Designing a minibinder against a phage lambda replication protein O domain

The starting design is a 70-residue minibinder that rests its third and fourth helices against a largely helical patch of its target, a bacteriophage lambda replication protein O N-terminal domain-containing protein from a marine sediment metagenome. All structures and binding effects here are computed, not measured.

Target sequence: MSWVKLDDNFAGHRKVLAAGLEAAWLHIEGLCYCAQQETDGAILDAALVKLTQFSKPKAERLAVRLVEVGLWERNGAGWLIHDYLDYNPSKKELEARRETKRRAGQAGGLSKQAGRERELANG

Starting binder: NDDLDPKLSREMARKAVEAGPDAEATFKKYAGKAKTQKGRMQASKYLLEAAEEAGRLEEYLKVILRYILQ

Here is the predicted structure of the unmutated complex.
């Protein structure tokens, strides 16, 4: 399972504090959802209700609060965690990491030279 | 989801936050040992609630945001 990174962002931490505890919790649930589902920070309206233990009306109010403090953005039929890709790997990056790990395992079980050259060509 | 994860109640979280001098150590002990994301989320939620009650919200929020998502 892939983990979301949220490293040393003092401005982001202050926004989370300003949002209040329950909104901060929804934000954490959203980050975990996006990392797990590899959505690059996107949360559809239907997904919001399912990713949280808050009721639908409450989750929607908290999401609005997160937009008000600048942690989320409202877009069309869903939400977007603001600057998600600044702090977290994209789906594309995660797929590349899995491919690199797959090739390293293959190289370990086969010819080291062929696998090494292939990794360099792709890298 | 499982089984033998240490189950953290709200009362246990309150006591852990009160007794623990170090939010990072407390988080790793109770949430970091969880075997599922759901278990880590539940433990983190209770620790965050306890931290707010203890006046340590900012300290625990920083730790939880740093480590729950790794």
């Amino acid at each position: 399972m892939s983990w979301v990174k949220l490293d040393d962002n003092f401005a982001g931490h202050r926004k989370v504090l300003a949002a209040g505890l329950e909104a901060a919790w929804l934000h954490i649930e959203g980050l975990c959802y996006c990392a797990q589902q590899e959505t690059d920070g996107a949360i559809l309206d239907a997904a919001l209700v399912k990713l949280t233990q808050f009721s639908k009306p409450k989750a929607e109010r908290l999401a609005v609060r997160l937009v008000e403090v600048g942690l989320w953005e409202r877009n069309g039929a869903g939400w977007l965690i603001h600057d998600y890709l600044d702090y977290n790997p994209s789906k594309k990056e995660l797929e590349a990491r899995r491919e690199t790990k797959r090739r390293a395992g293959q190289a370990g079980g086969l010819s080291k030279q062929a696998g090494r050259e292939r990794e360099l060509a792709n890298g | 989801n499982d089984d033998l994860d240490p189950k953290l109640s709200r009362e246990m979280a309150r006591k852990a936050v009160e007794a623990g001098p170090d939010a990072e150590a407390t988080f790793k002990k109770y949430a970091g040992k969880a075997k599922t994301q759901k278990g880590r989320m539940q433990a983190s939620k209770y620790l965050l609630e306890a931290a707010e009650e203890a006046g340590r919200l900012e300290e625990y929020l920083k730790v939880i945001l740093r480590y729950i998502l790794q």

On binder helix 3, M41 lies against target W25, I28, E29 and C32, while S44 and K45 meet target W25, and L48 and E52 meet target L21. On helix 4, L57, E58 and L61 gather around target L17, and L65 and L69 reach a greasy stretch including target I28 and L31. Binder K62 touches target H13, and binder R66 forms a salt bridge with target D8. Each mutant is made from the baseline, the best design so far, and compared with it.

1. Q: Do Q37->A and E49->Q weaken the predicted interaction? A: Yes, they weaken it. On helix 3, Q37 grazes target C32 and Q36, and E49 grazes target L21. The swaps remove an amide and a charge, respectively, but the mutant cannot be placed reliably, and neither swap can be singled out.

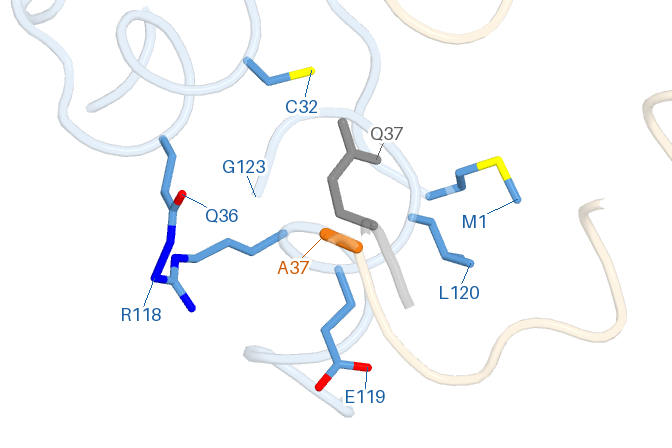
Q37->A near target C32 and Q36, with the old side chain gray, the new one orange and target residues blue. In every panel, a dashed line is a polar contact in that particular model; the text counts only contacts that most of the models share.

2. Q: If I introduce L69->D, does predicted binding go down? A: Yes, it drops. L69, late in helix 4, nestles against target V4, L31 and C32, and the mutant has no dependable pose. Burying a carboxylate among these nonpolar groups is probably costly.

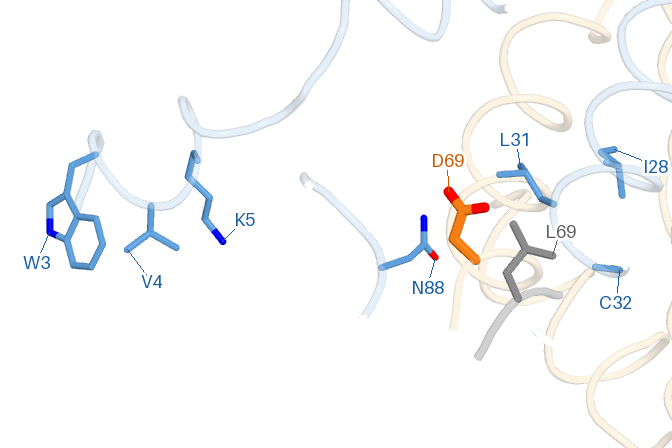
L69->D beside target V4, L31 and C32.

3. Q: Gain, loss or no change from E58->Y? A: A predicted loss. E58 on helix 4 leans on target L17. An aromatic ring may be too bulky here, though where it would sit is uncertain.

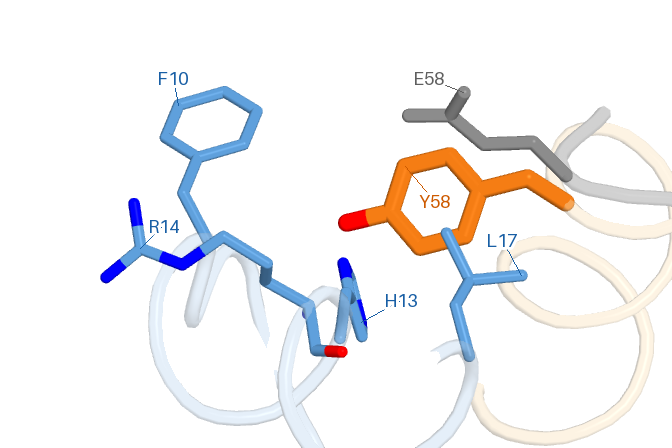
E58->Y overlaid on the baseline pose, near target H13, R14 and L17.

4. Q: Does binding survive M41->P and Q70->K intact? A: No, it is predicted to weaken. Binder M41 spans target W25, I28, E29 and C32, whereas the binder's terminal Q70 has no lasting partner. No clear pose emerges. Proline could both remove packing and distort helix 3, but its effect is not isolated.

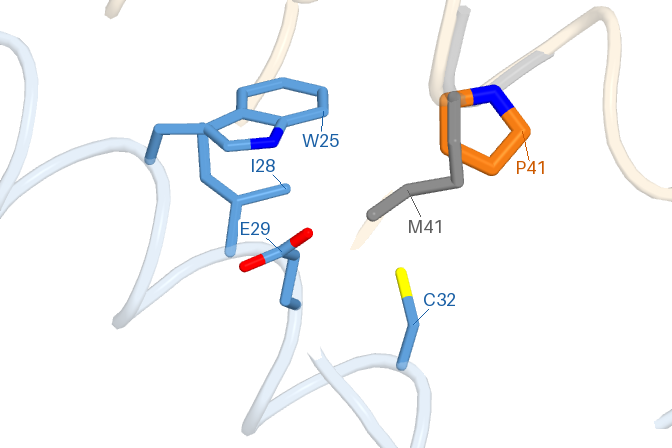
M41->P overlaid on the baseline pose, with target W25, I28, E29 and C32.

5. Q: Is the E49->A mutant expected to keep, gain or lose binding? A: It is likely to lose binding. Binder E49 only brushes target L21, yet the mutant's placement becomes uncertain. So light a contact does not explain the loss.

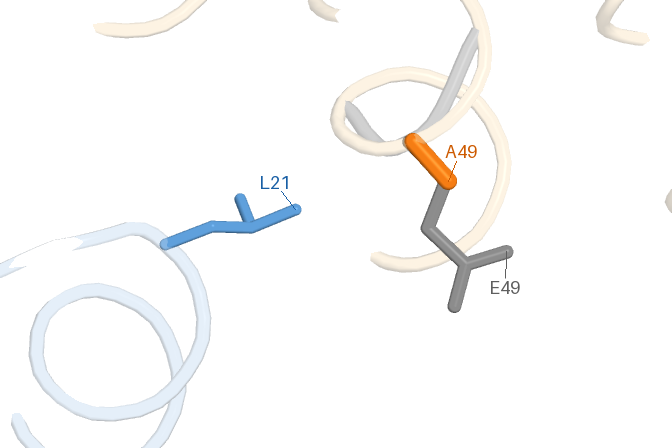
E49->A overlaid on the baseline pose, near target L21.

6. Q: Does R40->N weaken the modelled interaction? A: Yes, greatly. R40 on helix 3 has no consistent target partner and the mutant has no settled pose, so contacts offer no explanation. The lost positive charge or asparagine's poorer helix-forming tendency might matter.

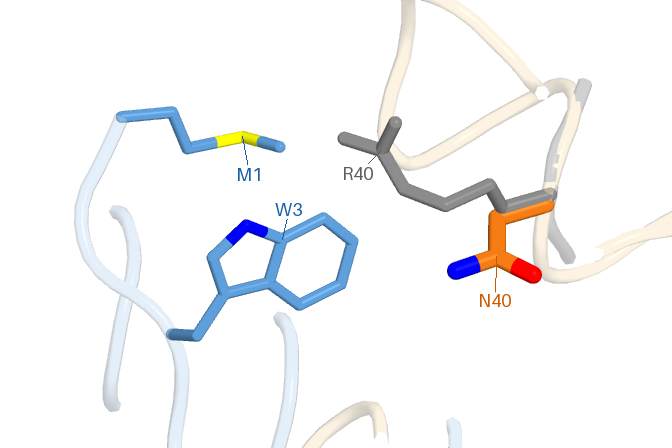
R40->N overlaid on the baseline pose, with target M1 and W3.

7. Q: If I introduce K45->V, does predicted binding go down? A: Yes, it drops sharply. K45 on helix 3 rests on target W25, while the mutant finds no convincing fit. Short, beta-branched valine may fail to reach the ring, and it also suits helices less well.

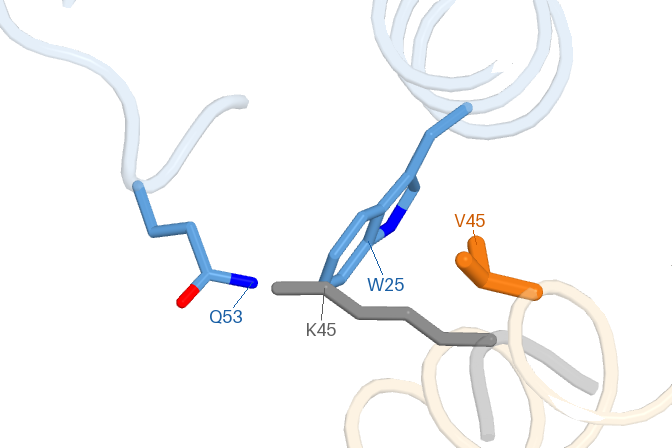
K45->V with target W25 and Q53.

8. Q: Gain, loss or no change from E52->Y? A: A computed loss. E52 on helix 3 touches target L21. Tyrosine can generally pack against leucine, but on this baseline the mutant cannot be positioned reliably, and the contacts do not say why.

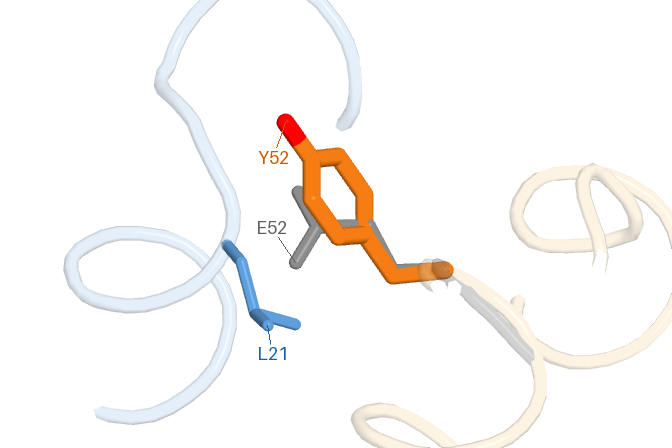
E52->Y overlaid on the baseline pose, beside target L21.

9. Q: Does modelled binding survive R40->H intact? A: No, it weakens. Again binder R40 has no regular contact to lose, and the pose becomes doubtful. Histidine and asparagine are both shorter than arginine and largely uncharged, which suggests an indirect role for length or charge.

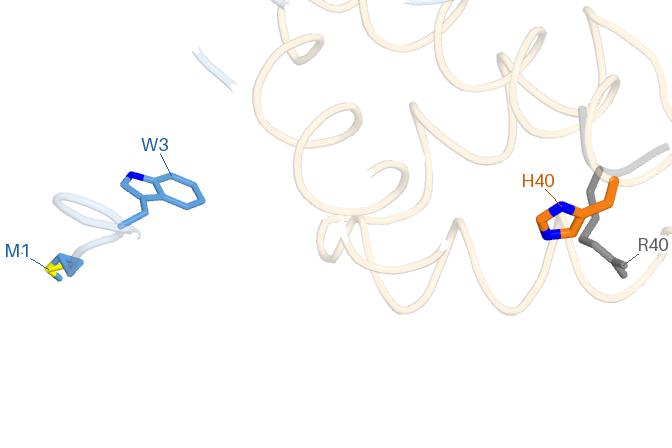
R40->H with target M1 and W3.

10. Q: Should we expect S44->H to keep, gain or lose binding? A: Expect a large loss. Little S44 on helix 3 sits against target W25, and the mutant has no trustworthy placement. There is probably too little room for an imidazole ring.

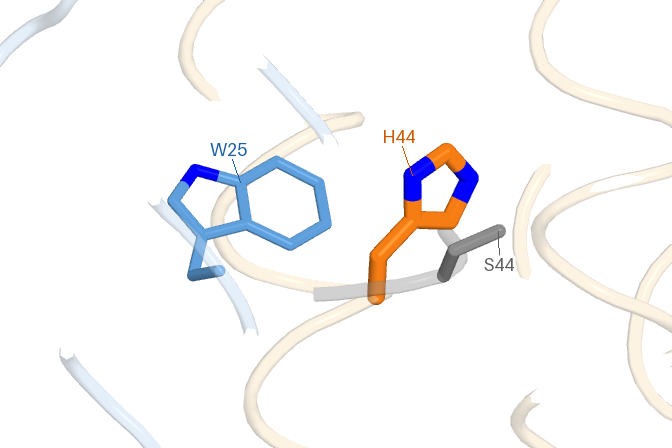
S44->H beside target W25.

11. Q: Do L57->F and L65->M weaken the interaction? A: No, it is predicted to tighten, and this mutant becomes the baseline. On helix 4, F57 keeps leucine's contact with target L17 and adds L21. Binder M65 stays on target I28 and trades target L6 for F10. A broader ring and a more flexible chain may fit this nonpolar surface better, though neither can be credited alone.

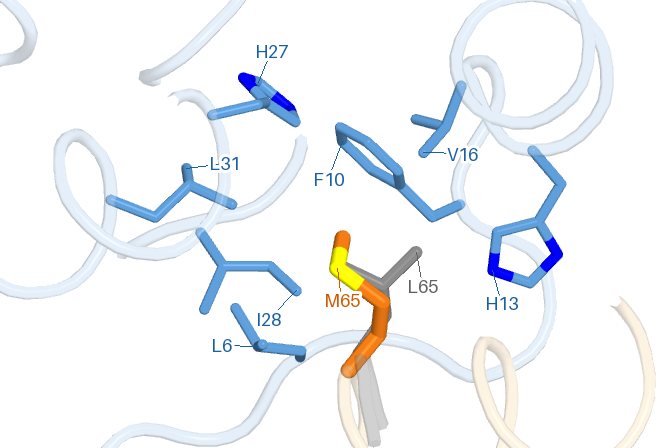
L65->M among target L6, F10 and I28.

12. Q: If I introduce L69->A and Q70->E, does computed binding go down? A: Yes, steeply. In the baseline, binder L69 meets target V4, L31 and C32, and binder Q70 now touches target W3. The mutant's pose is unresolved. Losing leucine's nonpolar bulk would fit the L69->D result, but the added charge could also contribute.

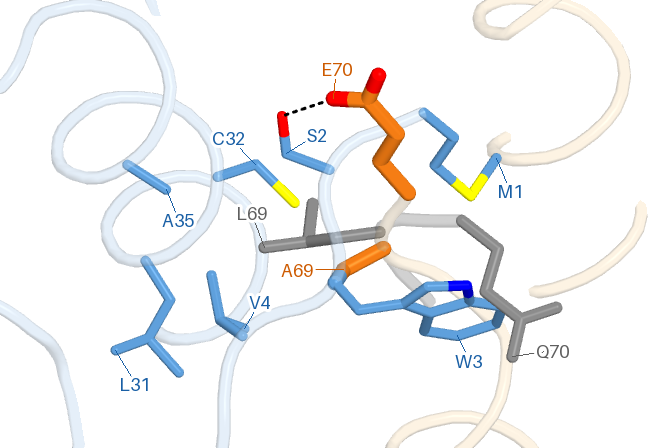
L69->A and Q70->E with target W3, V4, L31 and C32.

13. Q: Gain, loss or no change from K45->Y? A: A predicted gain, and the swap joins the baseline. Binder Y45 retains lysine's contact with target W25 and also reaches L21, although binder L61 slips off target L17. Unlike valine, tyrosine offers reach and a broad face, which plausibly suit the target's tryptophan and leucine.

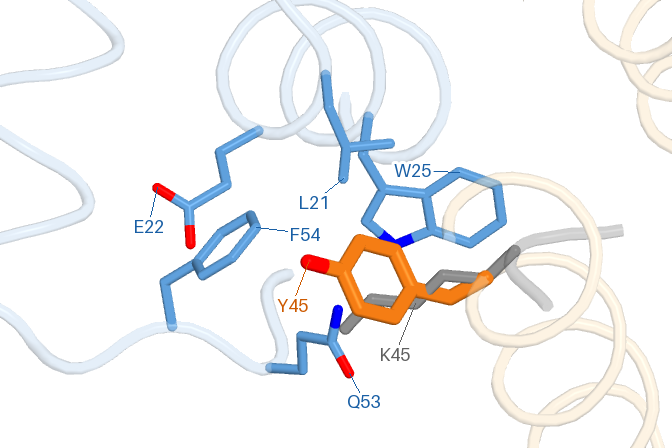
K45->Y with target L21, W25 and Q53.

14. Q: Does binding survive E52->Y intact on this baseline? A: Yes, and it is predicted to improve, so the swap is kept. Binder Y52 touches target L21 as glutamate does. Meanwhile, binder F57 gains target G20 and binder L61 regains target L17. The same swap hurts in mutant 8, so context matters: perhaps binder Y45 and F57, both now on target L21, help seat another ring.

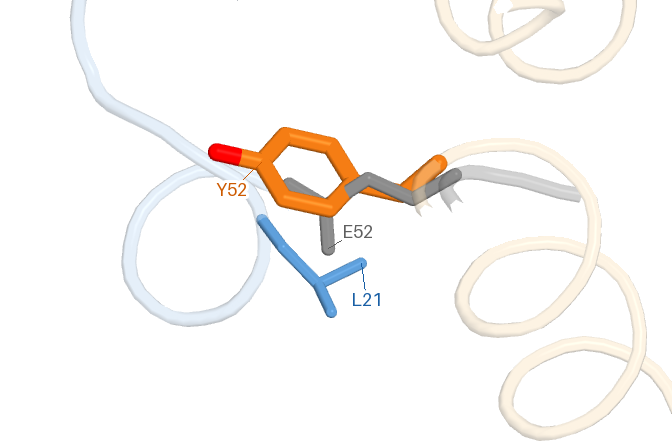
E52->Y beside target L21.

15. Q: Is the E58->R mutant expected to keep, gain or lose binding? A: It is likely to lose binding. Binder E58 lies against target H13 and L17, whereas arginine meets target F10 instead. The contacts just gained by binder F57 and L61 also disappear. As with tyrosine here, extra bulk or the missing negative charge may be responsible.

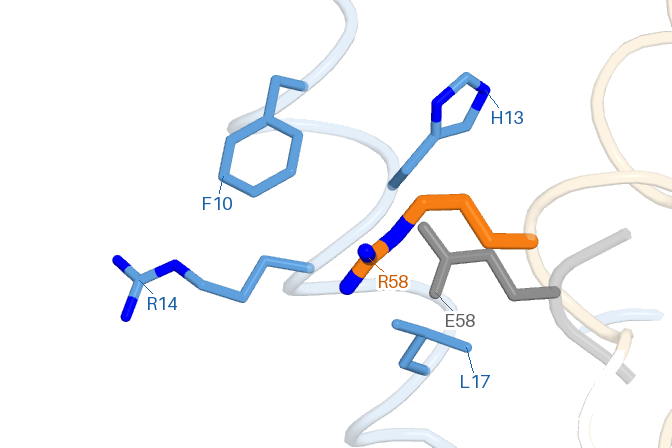
E58->R with target F10, H13, R14 and L17.

16. Q: Do Y45->I and L48->K weaken the predicted interaction? A: Yes, severely. Binder Y45 and L48 both cover target L21 and W25, with the tyrosine also reaching target Q53. No reliable arrangement emerges for the mutant. Isoleucine repeats valine's branching and lysine brings charge to a greasy patch, so either or both could be harmful.

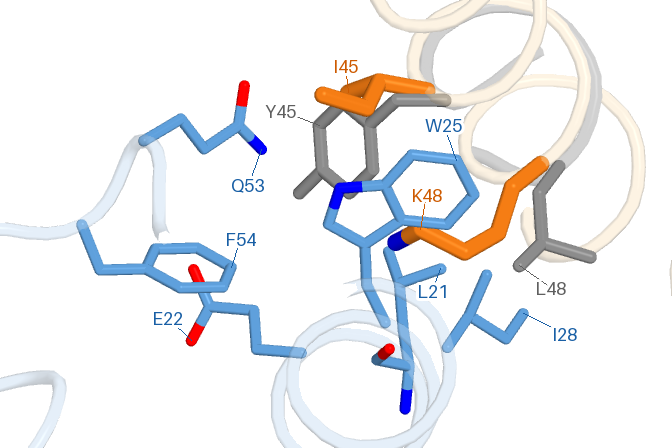
Y45->I and L48->K overlaid on the baseline pose, with target L21, W25 and Q53.

17. Q: If I introduce Y52->L and L61->I, does modelled binding go down? A: Yes, by a lot. Binder L52 keeps target L21 and adds L17, but binder position 61 leaves target H13, V16 and L17 for L6. The binder shifts, its M41 losing target E29 and C32 and its F57 losing target G20. Both new side chains are hydrophobic, so shape seems to matter, though their effects cannot be separated.

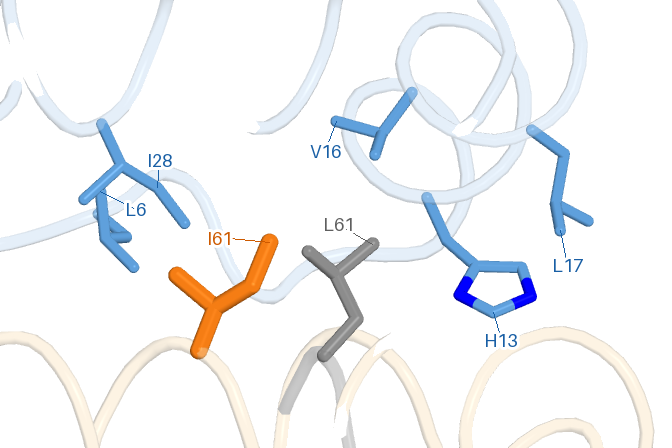
L61->I among target L6, H13, V16 and L17.

The best design is mutant 14, which carries K45->Y, E52->Y, L57->F and L65->M. It is predicted to bind far better than the start, with a confidently modelled interface.

Final binder: NDDLDPKLSREMARKAVEAGPDAEATFKKYAGKAKTQKGRMQASYYLLEAAYEAGRFEEYLKVIMRYILQ

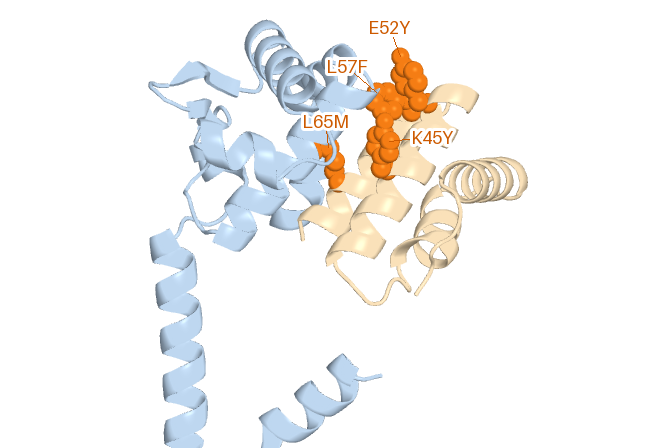
The final complex, with the target pale blue, the binder pale orange and the changed side chains as orange spheres.

The predictions favor broad, well-fitted nonpolar coverage of target L17, L21, W25 and I28. On the binder, that means aromatic rings at 45, 52 and 57 around target L21, with Y52 helping only once the other retained swaps are present, and F57 tested only alongside M65. Binder M41, L48, L61, M65, I68 and L69 supply the remaining hydrophobic packing. The predictions also favor a small residue at binder position 44, glutamate at 49 and 58, and arginine at 40 despite its lack of a steady contact. They argue against charge at 48 or 69, beta-branching at 45 or 61, and proline at 41, although the evidence for 41, 48 and 61 comes only from paired swaps.